# Side-chain requirements of a minibinder against a DUF1905 domain-containing protein

The target is a DUF1905 domain-containing protein, modelled with this sequence: MQLTFSGPLIEWRGPAPYYFVAVPPEQAAQVREVARLLSYGWGVVPVRVQLGASVWTTSLFPRQGGYLVPVRAAIRRAEALHEGAEVTLSLGLGEAEPSQGT

Its binding site includes a loop, G14 to A16, flanked by R13 and P17. The strands contribute an aromatic surface of Y18, F20 and F61, along with T58 and S59, while R72, R76 and R77 form a basic patch around A73.

The binder is a helical miniprotein of 92 residues, with this starting sequence: DDDDEEEYSPEARAVNAAIESLTDDFFIAFMRMLRAMGDESSEAAVRAARREMRRLHEETLRVIEAFRGRAPRVVDRMKRRARAWYRDLMAQ

Structure prediction before any mutation:
């Protein structure tokens, strides 16, 4: 399953600032259903993320009935992002588990 | 008062840069703790994640403290922020 959406970077107060993008409510419901079907348990869902030229894997953070996508500092620097930046990202669910080929 | 400039000062930016990876690693350990509590139901994995979170928090405070001679007010503010964040996430 792939999802594409846009949203602002949301700052969390950590020791250094930490940032997320919220999955919109409609797509959060789709994520929740897939998480149930794939038996990911408590709802920590592994995803492949694309943002601009950057592609990486992470886990969705479940919060308040929705999901947040963590955007690490290295990604923010590579994409020249700052607070309030509107970003578009694509999530791939079920793509973060490579087959054991050998 | 111009206290806002101290929050965005070169010293504050330097502290943020110095602890940025520790903040990232702390959140990764926190997500691992949540997964161990719910999905894996492994007490050993939960304890390991909590130990890592504590270790990263202590290192974060140590790195911040290294700036005291140059920016004592920034250090005090950043340590308060780090402690509040740690307390909030450990309460999960």
């Amino acid at each position: 399953m792939q999802l594409t959406f846009s949203g602002p970077l949301i700052e969390w107060r950590g020791p250094a600032p930490y940032y997320f993008v919220a999955v919109p409510p409609e797509q959060a419901a789709q994520v929740r259903e897939v998480a149930r079907l794939l038996s990911y348990g408590w709802g920590v869902v592994p995803v492949r993320v694309q943002l601009g030229a950057s592609v990486w894997t992470t886990s969705l953070f479940p919060r308040q009935g929705g999901y947040l996508v963590p955007v690490r500092a290295a990604i923010r620097r590579a994409e020249a992002l700052h607070e309030g930046a509107e970003v578009t990202l694509s999530l791939g669910l079920g793509e973060a588990e490579p087959s054991q080929g050998t | 008062d111009d206290d806002d400039e101290e929050e965005y000062s070169p010293e504050a930016r330097a502290v943020n840069a110095a602890i940025e990876s520790l903040t990232d690693d702390f959140f990764i350990a926190f997500m691992r703790m949540l997964r161990a509590m719910g999905d894996e139901s492994s007490e050993a994995a939960v304890r390991a994640a909590r130990r890592e979170m504590r270790r990263l928090h202590e290192e974060t405070l140590r790195v911040i403290e290294a700036f005291r001679g140059r920016a004592p007010r920034v250090v005090d503010r950043m340590k308060r922020r780090a402690r509040a964040w740690y307390r909030d996430l450990m309460a999960q």

All effects on binding described here come from structure prediction, and none has been measured at the bench. Each design is made from, and compared with, the best one so far, called the baseline.

## The basic patch and the P15 loop

The first design combines E20Q with H57F and ranks worse than the starting sequence. In the baseline, binder E20 on helix 2 rests against target A73 and forms a salt bridge with R77, whereas H57 on helix 3 has no lasting contact. The variant cannot be placed reliably on the target. Loss of the negative charge is a plausible cause, although H57F may contribute.

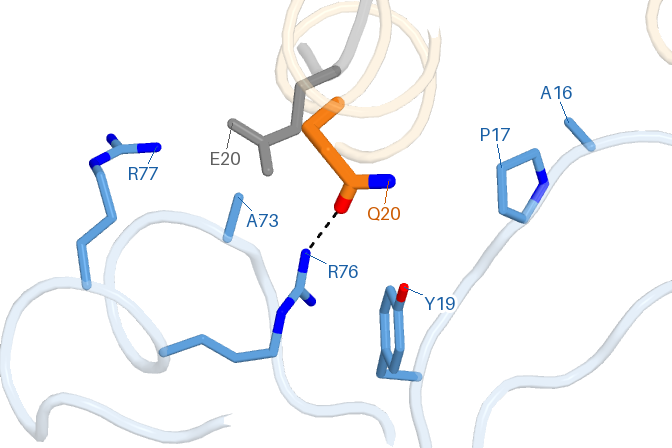
E20Q is shown near target A73, R76 and R77, with the old side chain gray, the new one orange and the target residues blue. Here and below, any dashes link polar atoms that lie close in one sampled model; the description keeps to bonds found in a majority of the models.

With V46R and W85M, predicted affinity is lower. Binder V46 on helix 3 makes no steady contact, but W85 on helix 4 lies against target G14 and P15 and hydrogen bonds to the R13 backbone. Methionine has neither the flat ring nor its hydrogen bond donor, which may explain why no dependable binding mode emerges.

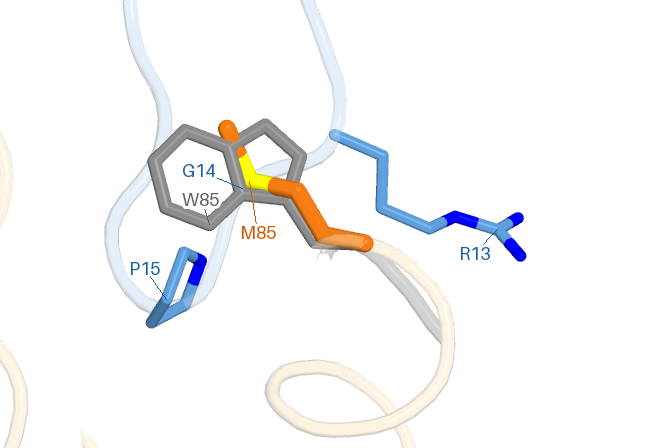
W85M is overlaid on the baseline pose beside target R13, G14 and P15.

The design carrying R35N and W85Y is inferior by the score. Tyrosine keeps an aromatic ring at binder position 85, but a smaller one with its donor placed differently. Asparagine shortens the helix 2 side chain that reached target V44. The docking is uncertain, and either mutation could be responsible.

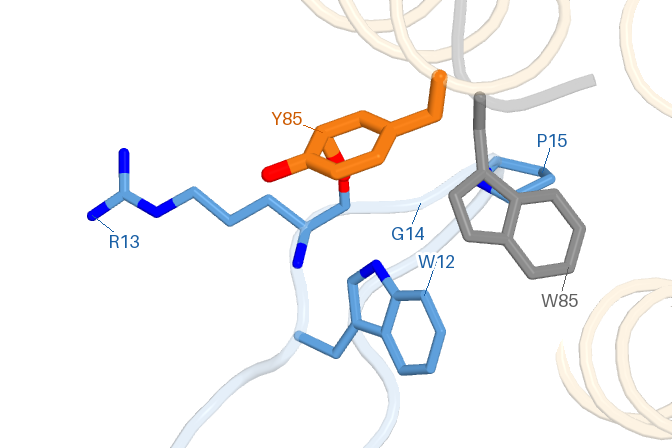
W85Y is shown with target W12 through P15.

Pairing E20I with D39E weakens the modelled interaction. Binder D39, in a loop, only grazes target S39 to W42, and glutamate preserves its charge. Isoleucine at position 20 cannot pair with target R77, which seems the likelier reason that the binder finds no settled position.

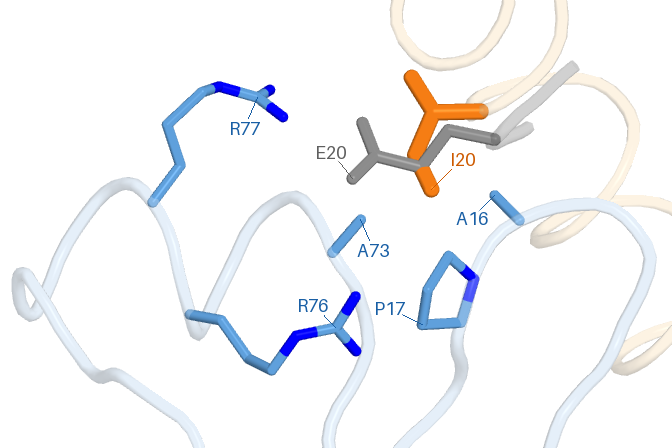
E20I is shown near target A73, R76 and R77.

I19W with T23V is expected to give a weaker binder. On helix 2, I19 sits against target P15 and A16, while T23 touches A16 and Y18 and hydrogen bonds to the A16 backbone. Valine removes the hydroxyl and tryptophan may crowd the loop, though the predicted complex is too uncertain to confirm either effect.

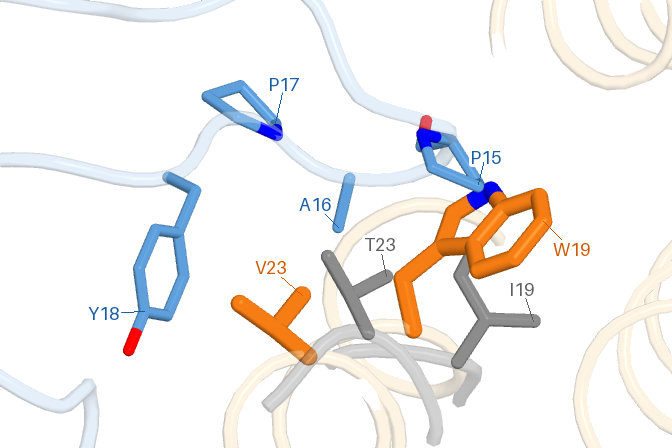
I19W and T23V are overlaid on the baseline pose beside target P15 through Y18.

A design with I19Y and R81D ranks worse. Binder R81 leans on target G14 close to the like charge of R13, so an acid might seem helpful, yet no convincing pose results. Aspartate may be too short to keep the packing, or tyrosine too bulky for position 19.

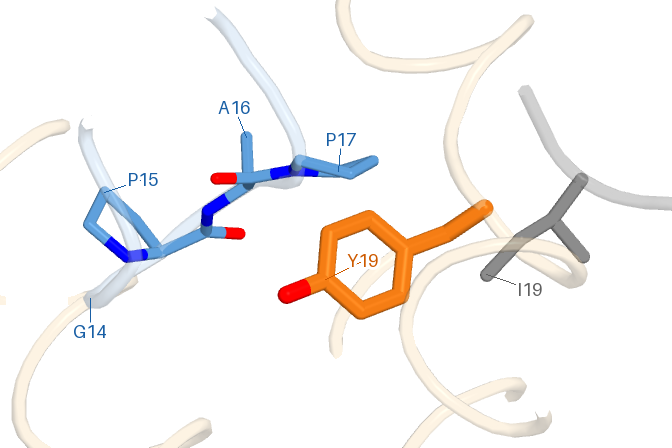
I19Y is shown with target G14 through P17.

W85L alone lowers predicted affinity. The binder loses its defined placement, and here the effect belongs to position 85. Hydrophobicity is apparently insufficient: leucine can neither lie flat over target G14 and P15 as an indole does nor donate a hydrogen bond.

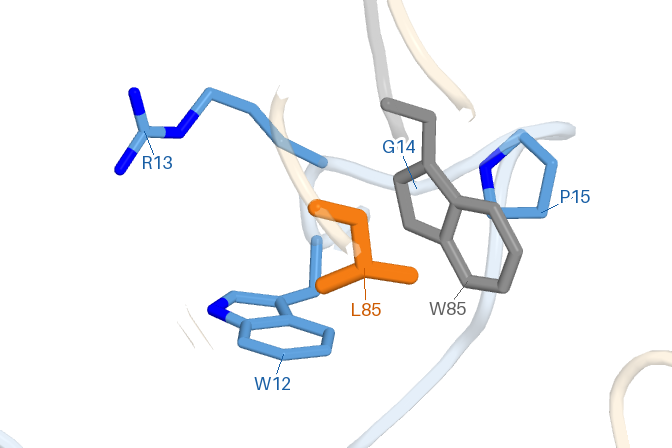
W85L is shown with target W12 through P15.

## Helix 2 against R72 and the aromatic strands

The combination of D24H and F27D is inferior by the score. In the baseline, binder D24 lies against target R72, and F27 nestles among Y18, F20 and F61. The variant has no reliable pose, plausibly because a carboxylate is costly to bury among aromatic rings. Histidine also removes an acid beside the basic patch.

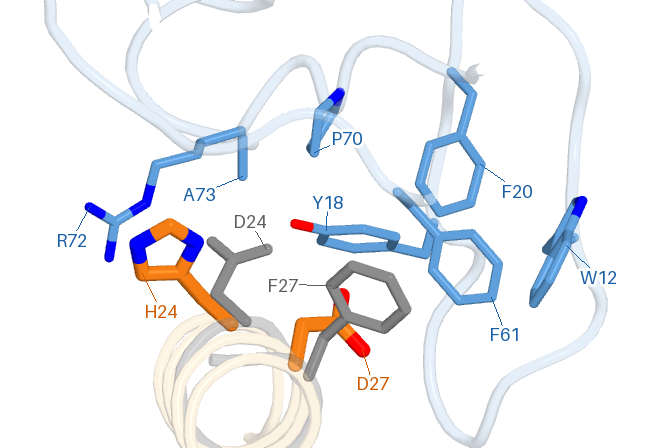
F27D and D24H are overlaid on the baseline pose near target Y18, F20, F61 and R72.

With D24G and A82F, the modelled interaction gets weaker. Binder A82 on helix 4 fits against target P15, where a phenyl ring may lack room. Glycine gives up the side chain that met target R72 and tends to destabilize helices. Either could account for the poorly defined complex.

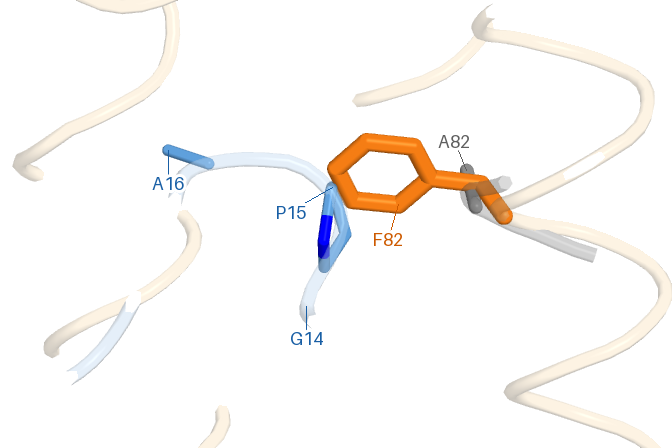
A82F is overlaid on the baseline pose beside target G14, P15 and A16.

D24I together with D25W ranks worse. Binder D24 contacts target R72, and D25 just brushes it. Replacing both acids with hydrophobic residues probably spoils the charge complementarity, and no clear docking remains.

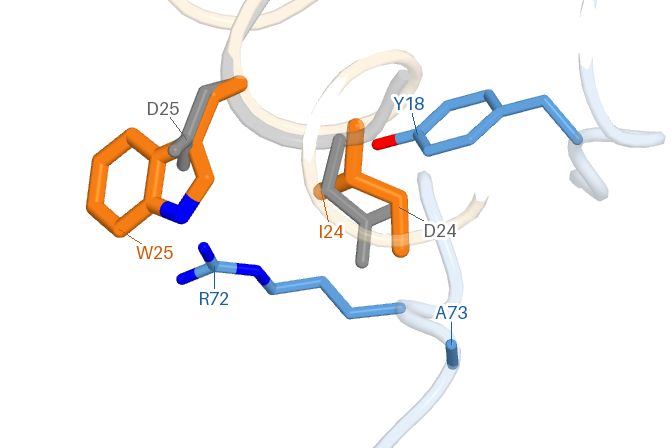
D24I and D25W are overlaid on the baseline pose near target Y18, R72 and A73.

The single mutation M31L makes predicted affinity far higher, and this design replaces the starting sequence as the baseline. Leucine touches the same target residues as methionine, S59 and F61, while binder D24 gains a hydrogen bond to the target A73 backbone. The branched, less flexible side chain may seat helix 2 better, although the contacts alone hardly explain so large an effect.

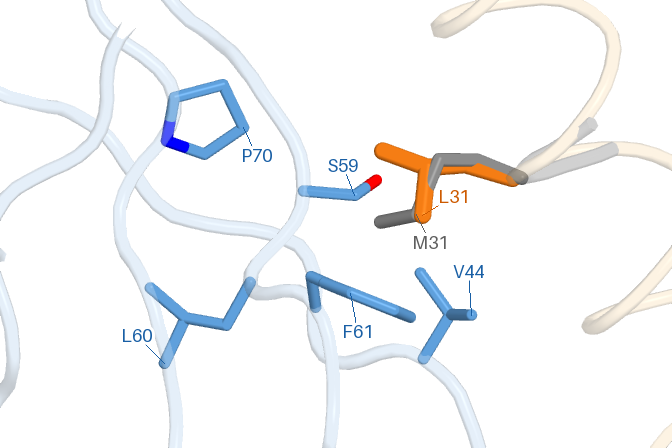
M31L is shown with target V44, S59, F61 and P70.

Adding N16E and F27L is expected to produce a much weaker binder. Binder N16 scarcely reached the target, whereas E16 forms a salt bridge with R13 and rests on P17. However, L27 keeps target Y18 while losing F20 and F61, and a baseline hydrogen bond from binder W85 to target Y18 disappears. These losses appear to outweigh the new ion pair.

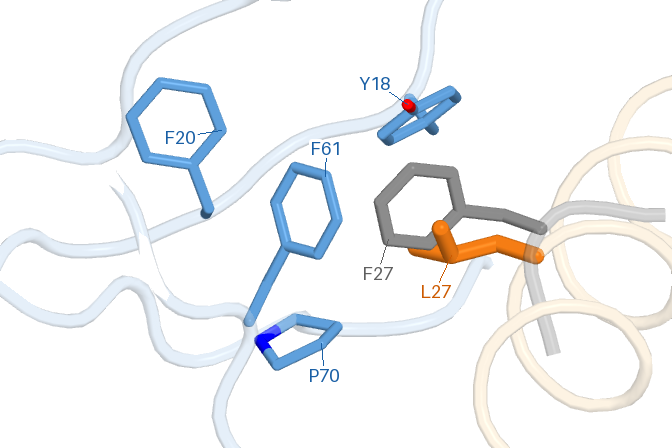
F27L is shown with target Y18, F20, F61 and P70.

F27L with the reversion L31M ranks far worse. This time binder L27 still reaches target Y18, F20 and F61, and M31 retains S59 and F61, so the contact partners do not explain the result. Undoing M31L could be sufficient, which leaves the separate cost of F27L unknown.

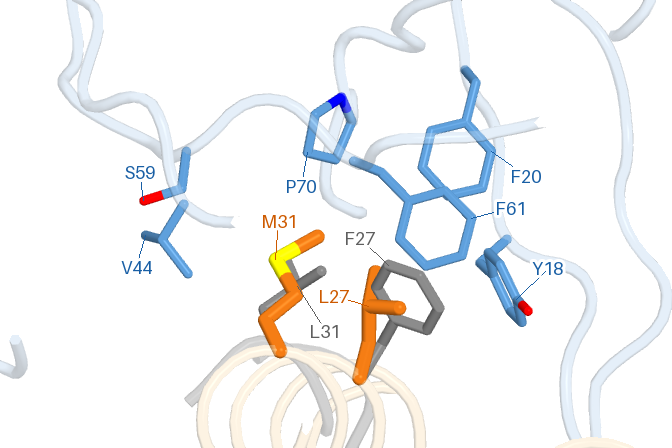
F27L and L31M are shown with target Y18, F20, S59 and F61.

When L31Y is paired with R81V, predicted affinity is much lower. Tyrosine may be too large for the space that binder L31 occupies against target S59 and F61. Valine lacks the reach of R81, which lies along target R13, G14 and P15 in this baseline. The variant yields no trustworthy pose, and the two effects cannot be separated.

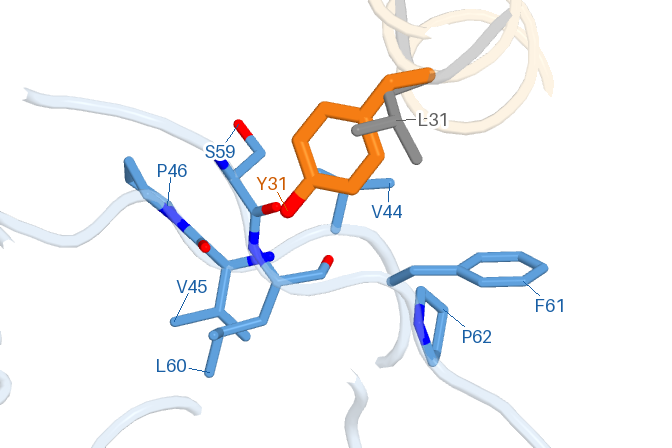
L31Y is overlaid on the baseline pose near target V44, P46, S59 and F61.

## The P15 and G41 loops and their surroundings

The design with D39G and M78R is superior by the score, and both mutations enter the baseline. On helix 4, M78 barely met target P15, whereas R78 hydrogen bonds to its backbone. Binder R81 also exchanges its packing on P15 for a hydrogen bond to the G14 backbone. Arginine's long reach and donor groups suit exposed loop carbonyls, which may explain the gain. G39 keeps only a glancing contact with target G41, but its flexibility could also help.

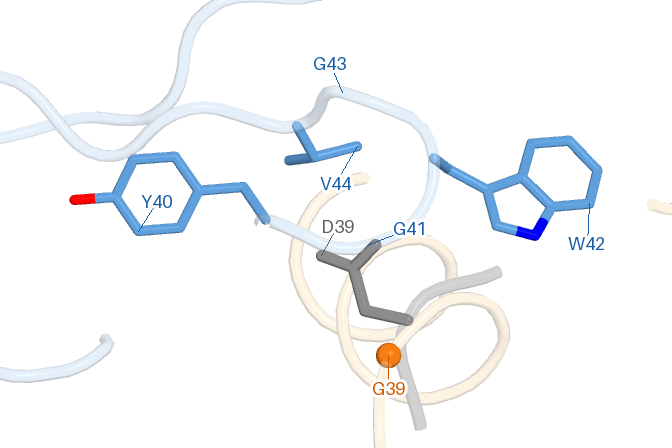
D39G is shown beside target Y40 through V44.

E20R and R78H together make the modelled interaction far weaker. Binder E20 had salt bridges with target R76 and R77, while R20 still touches A73 but brings a positive charge near R76. H78 loses the hydrogen bond to target P15. Elsewhere, binder R81 loses its bond to G14 and L34 its contact with W42, and new packing of binder F30 on target F61 evidently does not compensate.

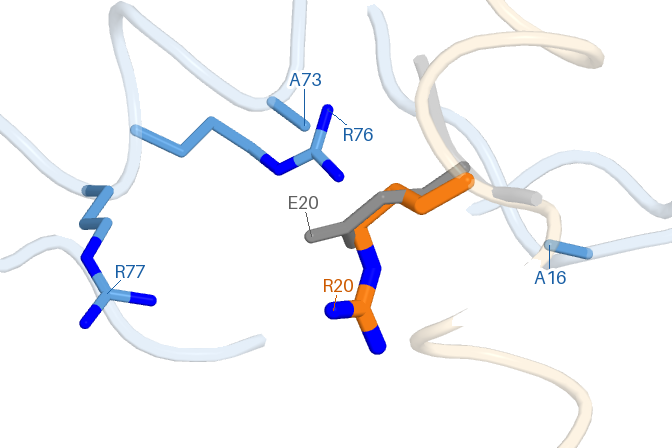
E20R is shown near target A73, R76 and R77.

The combination of G38S and W85L is far inferior by the score. Binder G38 only skims target G41 and W42, whereas W85 now covers G14, P15 and Y18 and hydrogen bonds to Y18. The binder's placement becomes unreliable, as it did with W85L alone, so loss of the indole is the probable main cause.

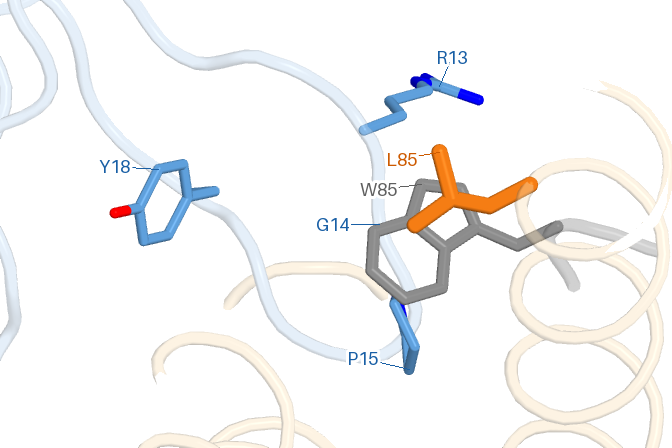
W85L is shown with target R13, G14, P15 and Y18.

## The polar edge of helix 2

With S21D and I28E, predicted affinity is higher, and both mutations are carried forward. Neither original binder residue made more than marginal contact. D21 now forms a salt bridge with target R77 and E28 a hydrogen bond with T58, while binder T23 loses its packing on target P15. The added negative charge probably complements the arginine-rich side of the site.

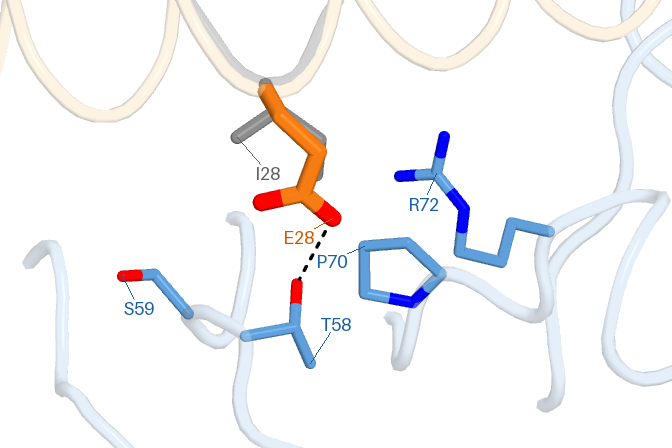
I28E is shown with target T58, S59, P70 and R72.

A design with E28A and L34V ranks about the same, so the baseline is retained. Binder A28 loses the hydrogen bond to target T58 and only brushes R72, while V34 contacts target V44 just as leucine did. Unless the mutations offset each other, the T58 bond contributes little, which suggests that D21 supplied more of the preceding gain.

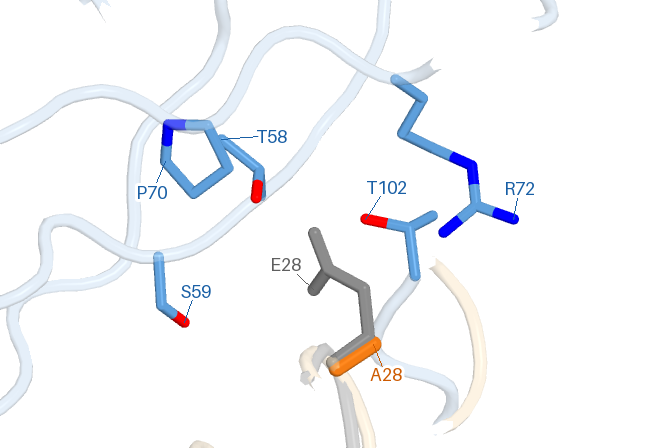
E28A is shown with target T58, S59, P70 and R72.

## The interface as a whole

The best design carries S21D, I28E, M31L, D39G and M78R. It ranks far better than the start, and its interface is predicted with confidence. Its sequence is: DDDDEEEYSPEARAVNAAIEDLTDDFFEAFLRMLRAMGGESSEAAVRAARREMRRLHEETLRVIEAFRGRAPRVVDRRKRRARAWYRDLMAQ

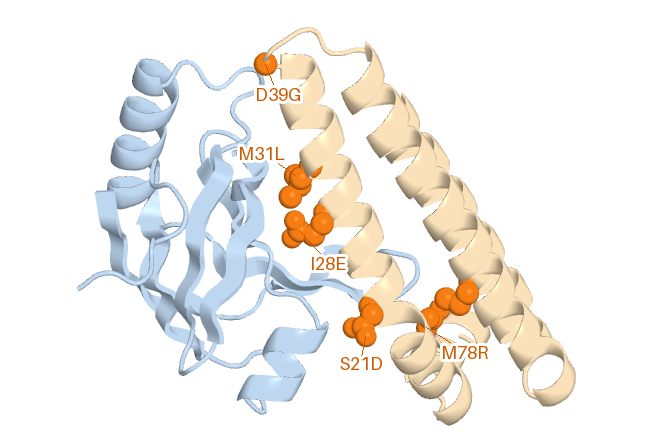
The final complex is shown with the target pale blue, the binder pale orange and the side chains that differ from the start as orange spheres.

Against the target's strands, the predictions favor well-fitted hydrophobic side chains: phenylalanine at binder position 27 for Y18, F20 and F61, and leucine rather than methionine at 31 for S59 and F61. Around the target's P15 loop they favor tryptophan at 85, compact packing from I19 and A82, and backbone hydrogen bonds from T23 and R78. Facing target R72, R76 and R77, they favor acids at binder positions 20, 21, 24 and 25. Only the preferences at 31 and 85 rest on single mutations, and the others are inferred from paired changes.

Binder positions 28 and 34 appear to tolerate smaller residues. Elsewhere, the predictions argue against replacing the indole at 85, shrinking or charging position 27, placing bulky rings at 19, 31 or 82, and exchanging the acids opposite the basic patch for neutral or positive side chains.